# A helical minibinder against a Bradyrhizobium diguanylate cyclase

The target is a diguanylate cyclase from Bradyrhizobium, or possibly one domain of it. Its binding site combines helices and short loops, with nonpolar side chains bordered by exposed backbone and charged residues.

Target sequence: MTEQKDLQEKLAALATSDGLTGIANRRHFDERLAEEWARAKRDGTPLSLLLADVDHFKKFNDQYGHQAGDACLRALARILSAQVRRPADVAARYGGEEFALLLPNTDAEGCELVGENVRRALRDLGMLHALNLPSKIVTVSLGGATNLPSEGAMDCGSLVAAADRALYAAKDNGRDRLVMSGQVVAWPGARSA

The binder has 63 residues and faces the site with two helices.

Starting sequence: MSRRRRERDIRELRQLFKDYLELNKIVNEKYKKNGEPPEDPDKLLKSYDKRFDKALDRILRRR

Here is the predicted structure of the unmutated complex.
Amino acid sequence: MTEQKDLQEKLAALATSDGLTGIANRRHFDERLAEEWARAKRDGTPLSLLLADVDHFKKFNDQYGHQAGDACLRALARILSAQVRRPADVAARYGGEEFALLLPNTDAEGCELVGENVRRALRDLGMLHALNLPSKIVTVSLGGATNLPSEGAMDCGSLVAAADRALYAAKDNGRDRLVMSGQVVAWPGARSA
Amino acid sequence: MSRRRRERDIRELRQLFKDYLELNKIVNEKYKKNGEPPEDPDKLLKSYDKRFDKALDRILRRR
């Protein structure tokens, strides 16, 4: 009776949740992304995605050990969870140090606001990361993308690819920042040709 | 008042995290010296994990 229900609940959590952070795992995120893409296409509403990566996480683990690294991941997951305000929003651990936040019915400005809130919330904690120069605290880089699926004709993979390219640009531009897809990023030393 | 409490909670989190980093270094150094990893973190590391998460929850309060 209750023992069988408890086991079923544990198995469901293993199938949908990341064991370290308690937020969605990648498999569950991918399912929700496809569902919300189809919904946004049907409803004519925008869909936004943020991808996040903890800055210099390998250096952190090498210096302080994986257990300390796990604390960093739990902190970021809690911050992302605090941004999940609606039933359709999804926070997920997308990879080892990579996270995703899916924001249905959210335009690029809303996505950018949420992403900056995440970045600032993590900085405000001021968690020591001596090798993450210049700040010497744990920070995160984010890439954001927004599509209007009813008008784009692409699949949800294009949304992920756009956010991933933006995340790469955030890292390439010095980390500890949010880049939105389509944003022009000025580099020190960039040449006009 | 709410801002002053938040600032104190953040200072406490930062100190807990600093102590946790130092403890993890000590545990990892003992692992390297002895050649045997612990199967689980010792009781002290788990205590710091719980204290850290509790402090984090206070700072990030759901609204």

All structures and outcomes here are computed, and none has been checked by experiment. Each mutant is made from the best design so far, the baseline, and compared with it. Mutations always belong to the binder.

## The nonpolar center and its edges

The first mutant is p.Phe17Leu/p.Phe52Glu/p.Leu56Phe. On helix 1, Phe17 rests against target Phe60, Met127 and Leu128. On helix 2, Phe52 covers target Ala71, Ala75 and Met127, while Leu56 meets target Ala75, Arg78 and Leu125. The mutant is predicted to bind far worse and has no reliable placement. A carboxylate among nonpolar side chains makes Glu52 a plausible cause, although its effect is not isolated.

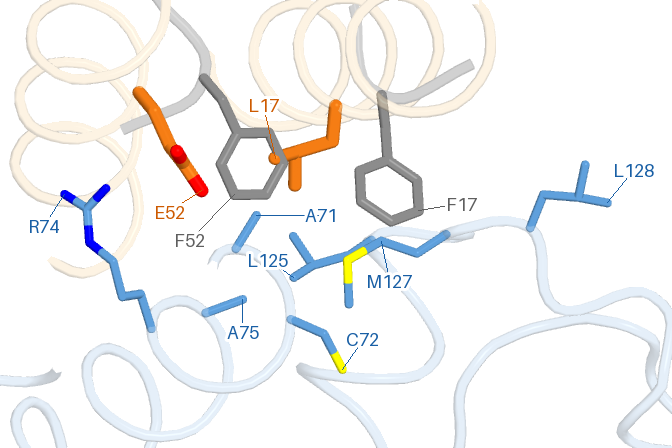
Mutations p.Phe17Leu/p.Phe52Glu near target Ala71, Ala75 and Met127, with old side chains gray, new ones orange and target residues blue. Here and below, any dashes link polar atoms that lie close in one sampled model; the discussion ignores those that don't recur across predictions.

In p.Tyr20Trp/p.Leu21Trp/p.Leu60Ala, the original Tyr20 lies against target Gln67 and Ala68, hydrogen bonding to the Gln67 backbone. Leu21 contacts target Phe60, Tyr64 and Leu128, and Leu60 contacts target Arg78 and Ile79. The combination is computed to be strongly unfavorable, and no convincing complex forms. Two indole rings may crowd helix 1, while alanine may be too short to replace leucine's packing.

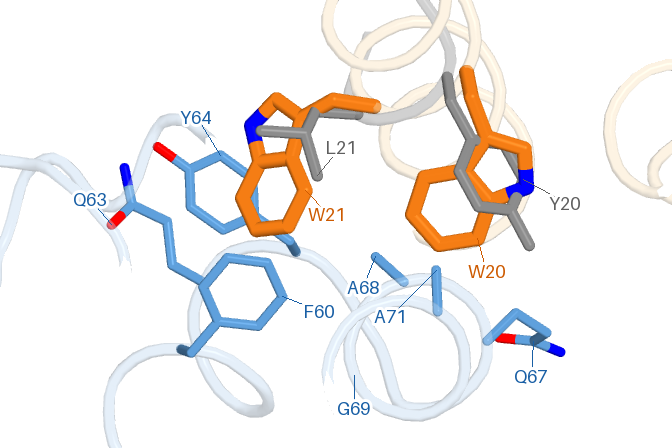
Mutations p.Tyr20Trp/p.Leu21Trp, superimposed on the baseline pose, beside target Phe60, Tyr64 and Gln67.

Next, p.Ile10Leu/p.Leu21Gln/p.Leu45Asn changes the same Leu21, along with Ile10, which touches target Leu125, and Leu45, which has no stable partner. It is predicted to be neutral, so the starting design stays. Leu10 keeps its predecessor's contact, Gln21 meets target Tyr64 and hydrogen bonds to the Leu128 backbone, and Asn45 grazes target Gln67. Binder Asp53 gains a salt bridge to target Arg78, but binder Tyr20 loses its hydrogen bond and some packing disappears. Gains and losses may cancel.

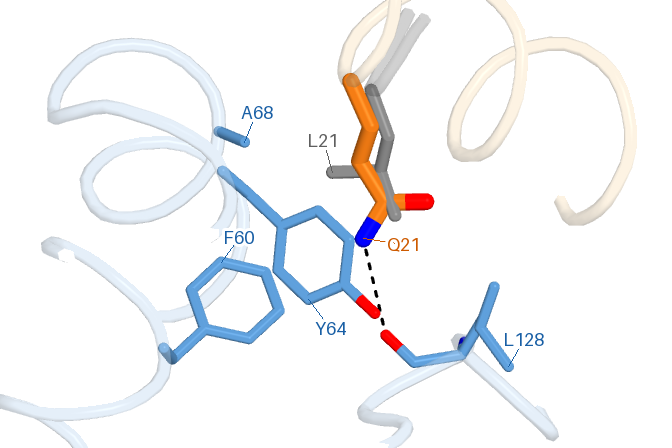
Mutation p.Leu21Gln among target Phe60, Tyr64 and Leu128.

Mutant p.Arg14Tyr/p.Phe17Met/p.Lys25Leu replaces the central Phe17 and a residue on either side. Arg14 hydrogen bonds to the backbone of target Asp124 and Leu125, and Lys25 leans on target Tyr64. The mutant is predicted to bind much worse, with no dependable pose. Tyrosine cannot reproduce arginine's array of hydrogen bond donors, but any of the three mutations could contribute.

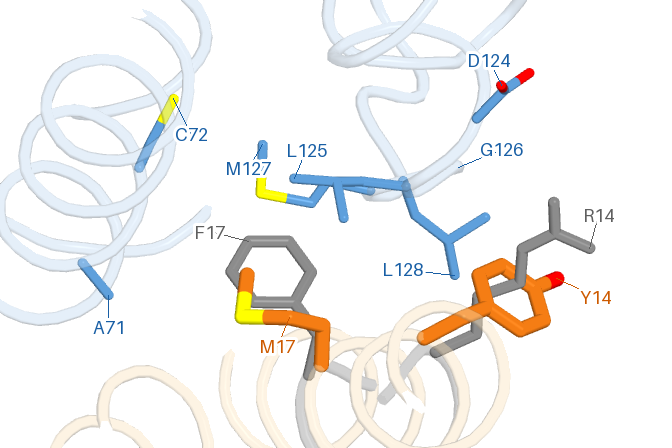
Mutations p.Arg14Tyr/p.Phe17Met near target Asp124, Leu125 and Met127.

## The Tyr64 to Arg74 stretch and the periphery

In p.Tyr20Phe/p.Asn24Ser/p.Asp49Ser, the ring beside target Gln67 loses its hydroxyl. The old Asn24 only brushes target Tyr64, Gln67 and Ala68, and Asp49 forms a salt bridge with target Arg74. This mutant is predicted to bind better and becomes the baseline. Phe20 lacks the hydrogen bond but extends its packing to target Ala71. Ser24 hydrogen bonds to the backbone of target Tyr64, and Ser49 to target Arg74. A small hydroxyl-bearing residue may fit close to the backbone while the plain ring suits the alanine surface, though the credit cannot be divided.

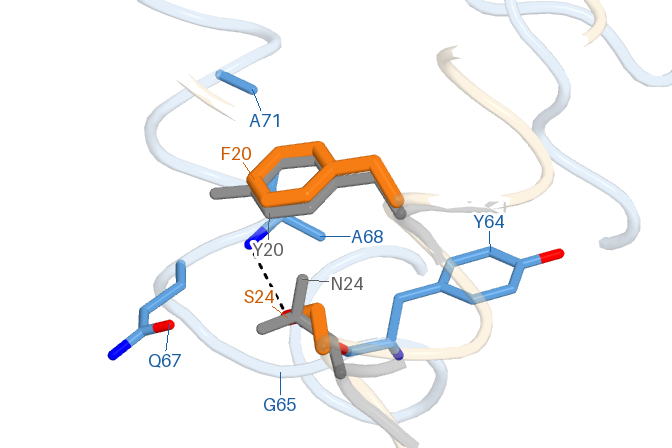
Mutations p.Tyr20Phe/p.Asn24Ser beside target Tyr64, Gln67, Ala68 and Ala71.

The pair p.Tyr31Arg/p.Leu56Val alters Tyr31, which makes no lasting contact, and Leu56, which sits against target Ala75, Arg78 and Leu125. Predicted binding is about the same, and the baseline stands. Val56 reaches the same partners, suggesting that a shorter nonpolar side chain suffices, while Arg31 merely skims target His66.

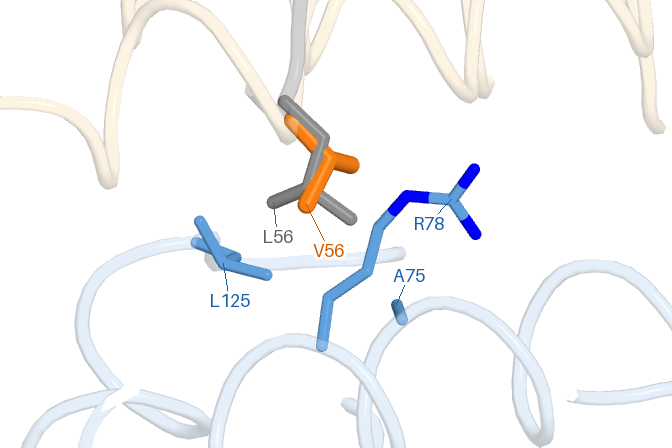
Mutation p.Leu56Val with target Ala75, Arg78 and Leu125.

Neither residue replaced in p.Leu23Ser/p.Asn34Tyr consistently touches the target. The pair is computed to be neutral and is not kept. The new side chains also find no partner, which probably explains the indifference.

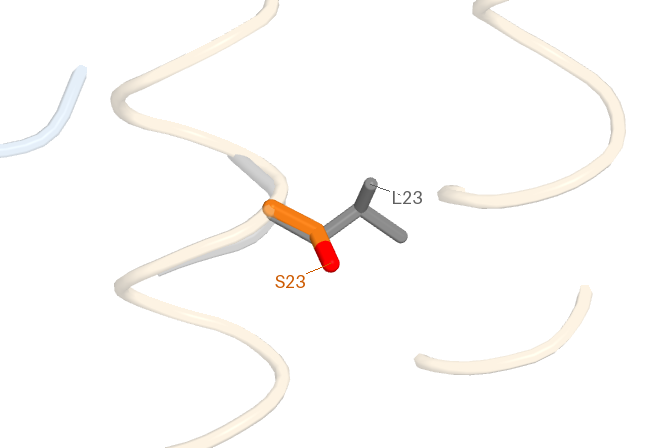
Mutation p.Leu23Ser, with no target residue close enough to draw.

## Helix 1 between the Gly65 and Met127 loops

Mutant p.Arg14Lys/p.Phe17Val revisits the arginine that holds the backbone of target Asp124 and Leu125, and the ring against target Phe60, Met127 and Leu128. It is predicted to bind about as well as the baseline, which is retained. Lys14 makes only glancing contact, and Val17 keeps just target Met127. New contacts elsewhere may compensate: binder Leu21 reaches target Met127, binder Phe52 regains target Ala75, and binder Asn28 hydrogen bonds to the backbone of target Gln63. Neither Arg14 nor Phe17 appears indispensable in this setting.

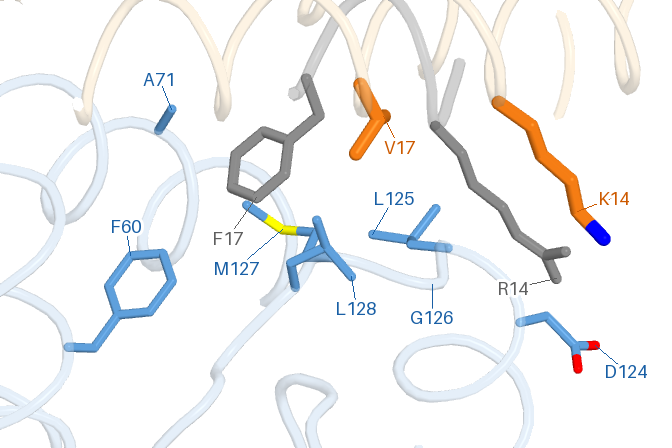
Mutations p.Arg14Lys/p.Phe17Val near target Phe60, Asp124, Leu125 and Met127.

Of the residues changed in p.Arg6Tyr/p.Asn28Thr/p.Lys33Arg, only Asn28 has a steady partner, target Gly65. The set is predicted to be neutral and is left behind. Tyr6 grazes target Asp124, Thr28 brushes target Tyr64 and Gly65, and Arg33 remains unengaged. Such light contacts probably count for little.

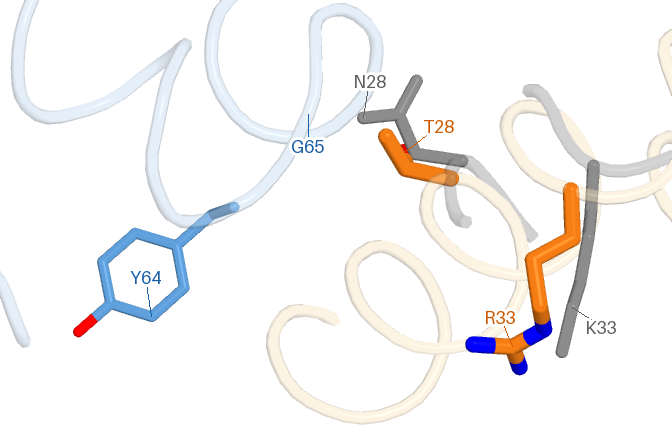
Mutations p.Asn28Thr/p.Lys33Arg with target Tyr64 and Gly65.

In p.Asp9Leu/p.Ile10Leu/p.Leu21Gln/p.Leu56Val, the old Asp9 has no regular contact and Ile10 only skims target Asp124 and Leu125. Leu21 still meets target Phe60, Tyr64 and Leu128, and Leu56 meets target Ala75, Arg78 and Leu125. The combination is computed to be favorable, and all four mutations enter the baseline.

Leu10 now settles on target Leu125, Gln21 keeps target Tyr64 and bonds to the Leu128 backbone, and Val56 gives up target Leu125. Binder Arg6 gains a salt bridge to target Asp124, binder Ser24 bonds to target Gln67, and binder Phe17 trades target Leu128 for Cys72. Three of these mutations appeared earlier in neutral mutants, so the gain may depend on their context or on Leu9. That residue has no steady contact, but leucine generally favors a helix more than aspartate does.

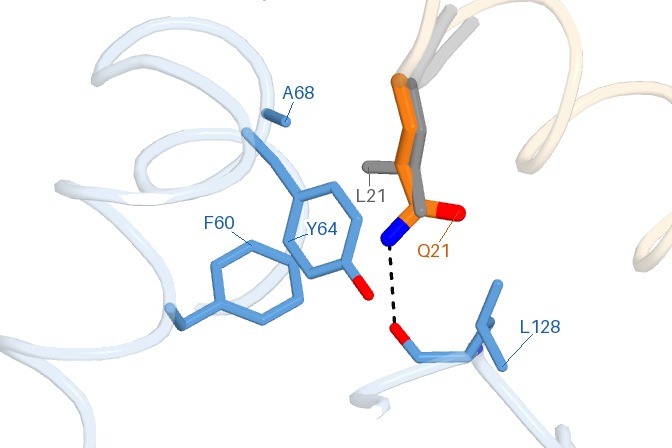
Mutation p.Leu21Gln beside target Phe60, Tyr64, Ala68 and Leu128.

Mutant p.Leu10Val/p.Phe20His/p.Ser24Ala changes three recently acquired residues. Leu10 touches target Leu125, Phe20 covers target Gln67, Ala68 and Ala71, and Ser24 hydrogen bonds to target Gln67 and the backbone of Tyr64 and Ala68. The result is predicted to be strongly deleterious. Val10 hardly reaches the target, His20 loses target Ala71, and Ala24 has no hydroxyl to sustain serine's bonds. The salt bridge from binder Arg6 and the backbone bond from binder Lys25 to target Tyr64 also vanish, suggesting that helix 1 loosens its hold along its length.

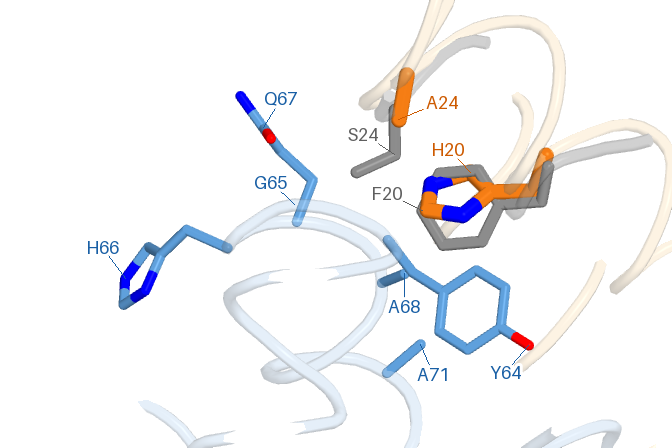
Mutations p.Phe20His/p.Ser24Ala near target Tyr64, Gln67, Ala68 and Ala71.

## The two-helix face and its surroundings

In p.Phe17Glu/p.Lys25Arg/p.Phe52Ala, both original rings contact target Met127. Phe17 also meets target Phe60 and Cys72, Phe52 meets target Ala71 and Ala75, and Lys25 lies along target Tyr64. The mutant is predicted to bind far worse and cannot be placed with confidence. Removing both rings while introducing a charge probably undermines the nonpolar center, since a carboxylate is costly to take out of water.

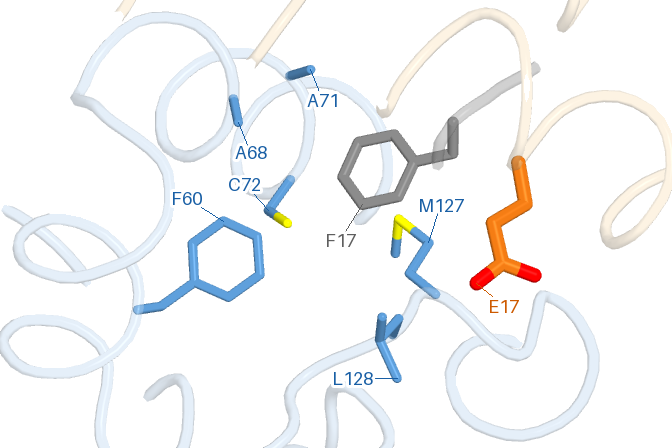
Mutation p.Phe17Glu, superimposed on the baseline pose, among target Phe60, Cys72 and Met127.

Mutant p.Leu10Met/p.Phe17Leu/p.Ser24Leu alters the contact with target Leu125, the ring on target Phe60, Cys72 and Met127, and the serine tucked against target Ala68. It is computed to be highly unfavorable, and no trustworthy pose emerges. Leu24 is a reasonable suspect because it adds bulk and cannot hydrogen bond through its side chain. Leu17 has now appeared in two poor mutants, but never alone.

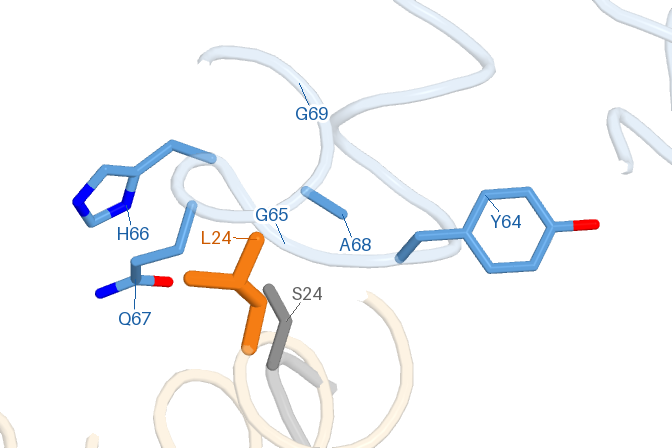
Mutation p.Ser24Leu, superimposed on the baseline pose, beside target Tyr64, Gln67 and Ala68.

The pair p.Phe20Ile/p.Asp53Phe replaces the ring over target Gln67, Ala68 and Ala71 and the aspartate that forms salt bridges with target Arg74 and Arg78. Predicted binding is much worse, and the binder's position becomes uncertain. Phenylalanine cannot balance the arginines' charge, and branched isoleucine may fit poorly where a flat ring lay. Either or both could be responsible.

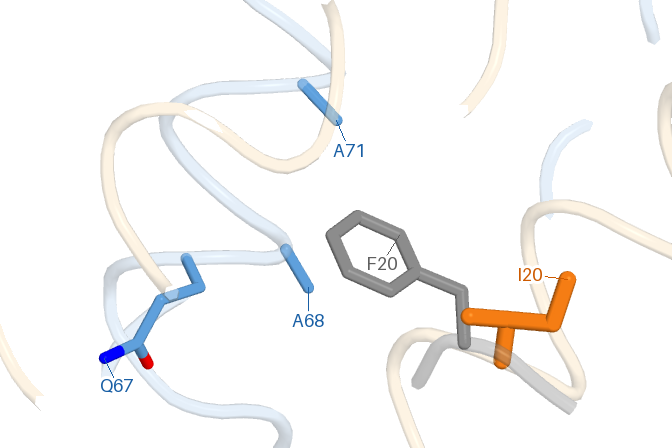
Mutation p.Phe20Ile, superimposed on the baseline pose, with target Gln67, Ala68 and Ala71.

Mutant p.Gln15Ala/p.Pro41Leu changes one residue in each helix, neither in steady contact with the target. It is predicted to be beneficial, and both mutations are kept. The new residues also lack stable partners, while binder Leu13 loses target Leu125 and binder Phe20 loses target Ala68. The contacts therefore do not explain the gain. Alanine and leucine both favor helices, so an effect on the binder's own fold is possible.

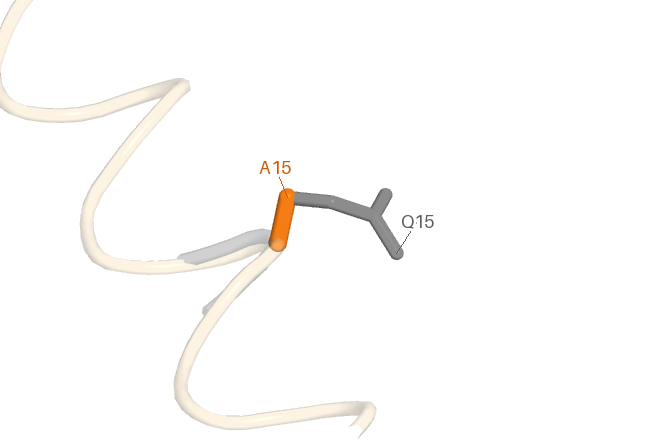
Mutation p.Gln15Ala, with no target residue near enough to show.

## What this target wants from a binder

The best design overall is p.Asp9Leu/p.Ile10Leu/p.Gln15Ala/p.Tyr20Phe/p.Leu21Gln/p.Asn24Ser/p.Pro41Leu/p.Asp49Ser/p.Leu56Val. It is predicted to bind far better than the start, with a confidently modelled interface.

Final sequence: MSRRRRERLLRELRALFKDFQELSKIVNEKYKKNGEPPEDLDKLLKSYSKRFDKAVDRILRRR

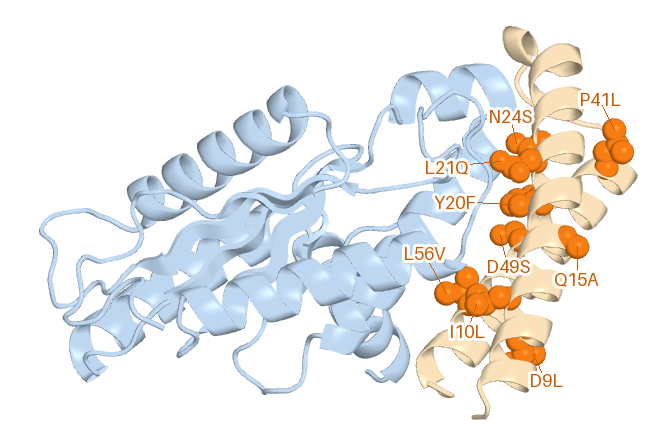
The whole final complex, with the target pale blue, the binder pale orange and side chains that differ from the start as orange spheres.

The predictions favor a nonpolar center, with binder Phe17, Phe20 and Phe52 covering target Phe60, Ala71, Cys72, Ala75 and Met127, although valine can be tolerated at position 17. Aliphatic residues extend this surface: binder Leu10 on target Leu125, and binder Val56 and Leu60 around target Arg78.

Around the center, they favor polar groups matched to their partners. Binder Arg14, Gln21 and the small Ser24 hydrogen bond to exposed target backbone, while binder Lys25 and Asn28 engage target Tyr64 and His66. Binder Ser49 and the acidic Asp53 and Asp57 meet the target's Arg74 and Arg78 pair, and binder Arg6 complements target Asp124.

The predictions argue against acids at binder positions 17 and 52, tryptophans at 20 and 21, histidine or isoleucine at 20, nonpolar replacements for Ser24, and loss of the acid at 53. Each of these cautions comes from mutations made in combination, so the cost of any single one remains an inference.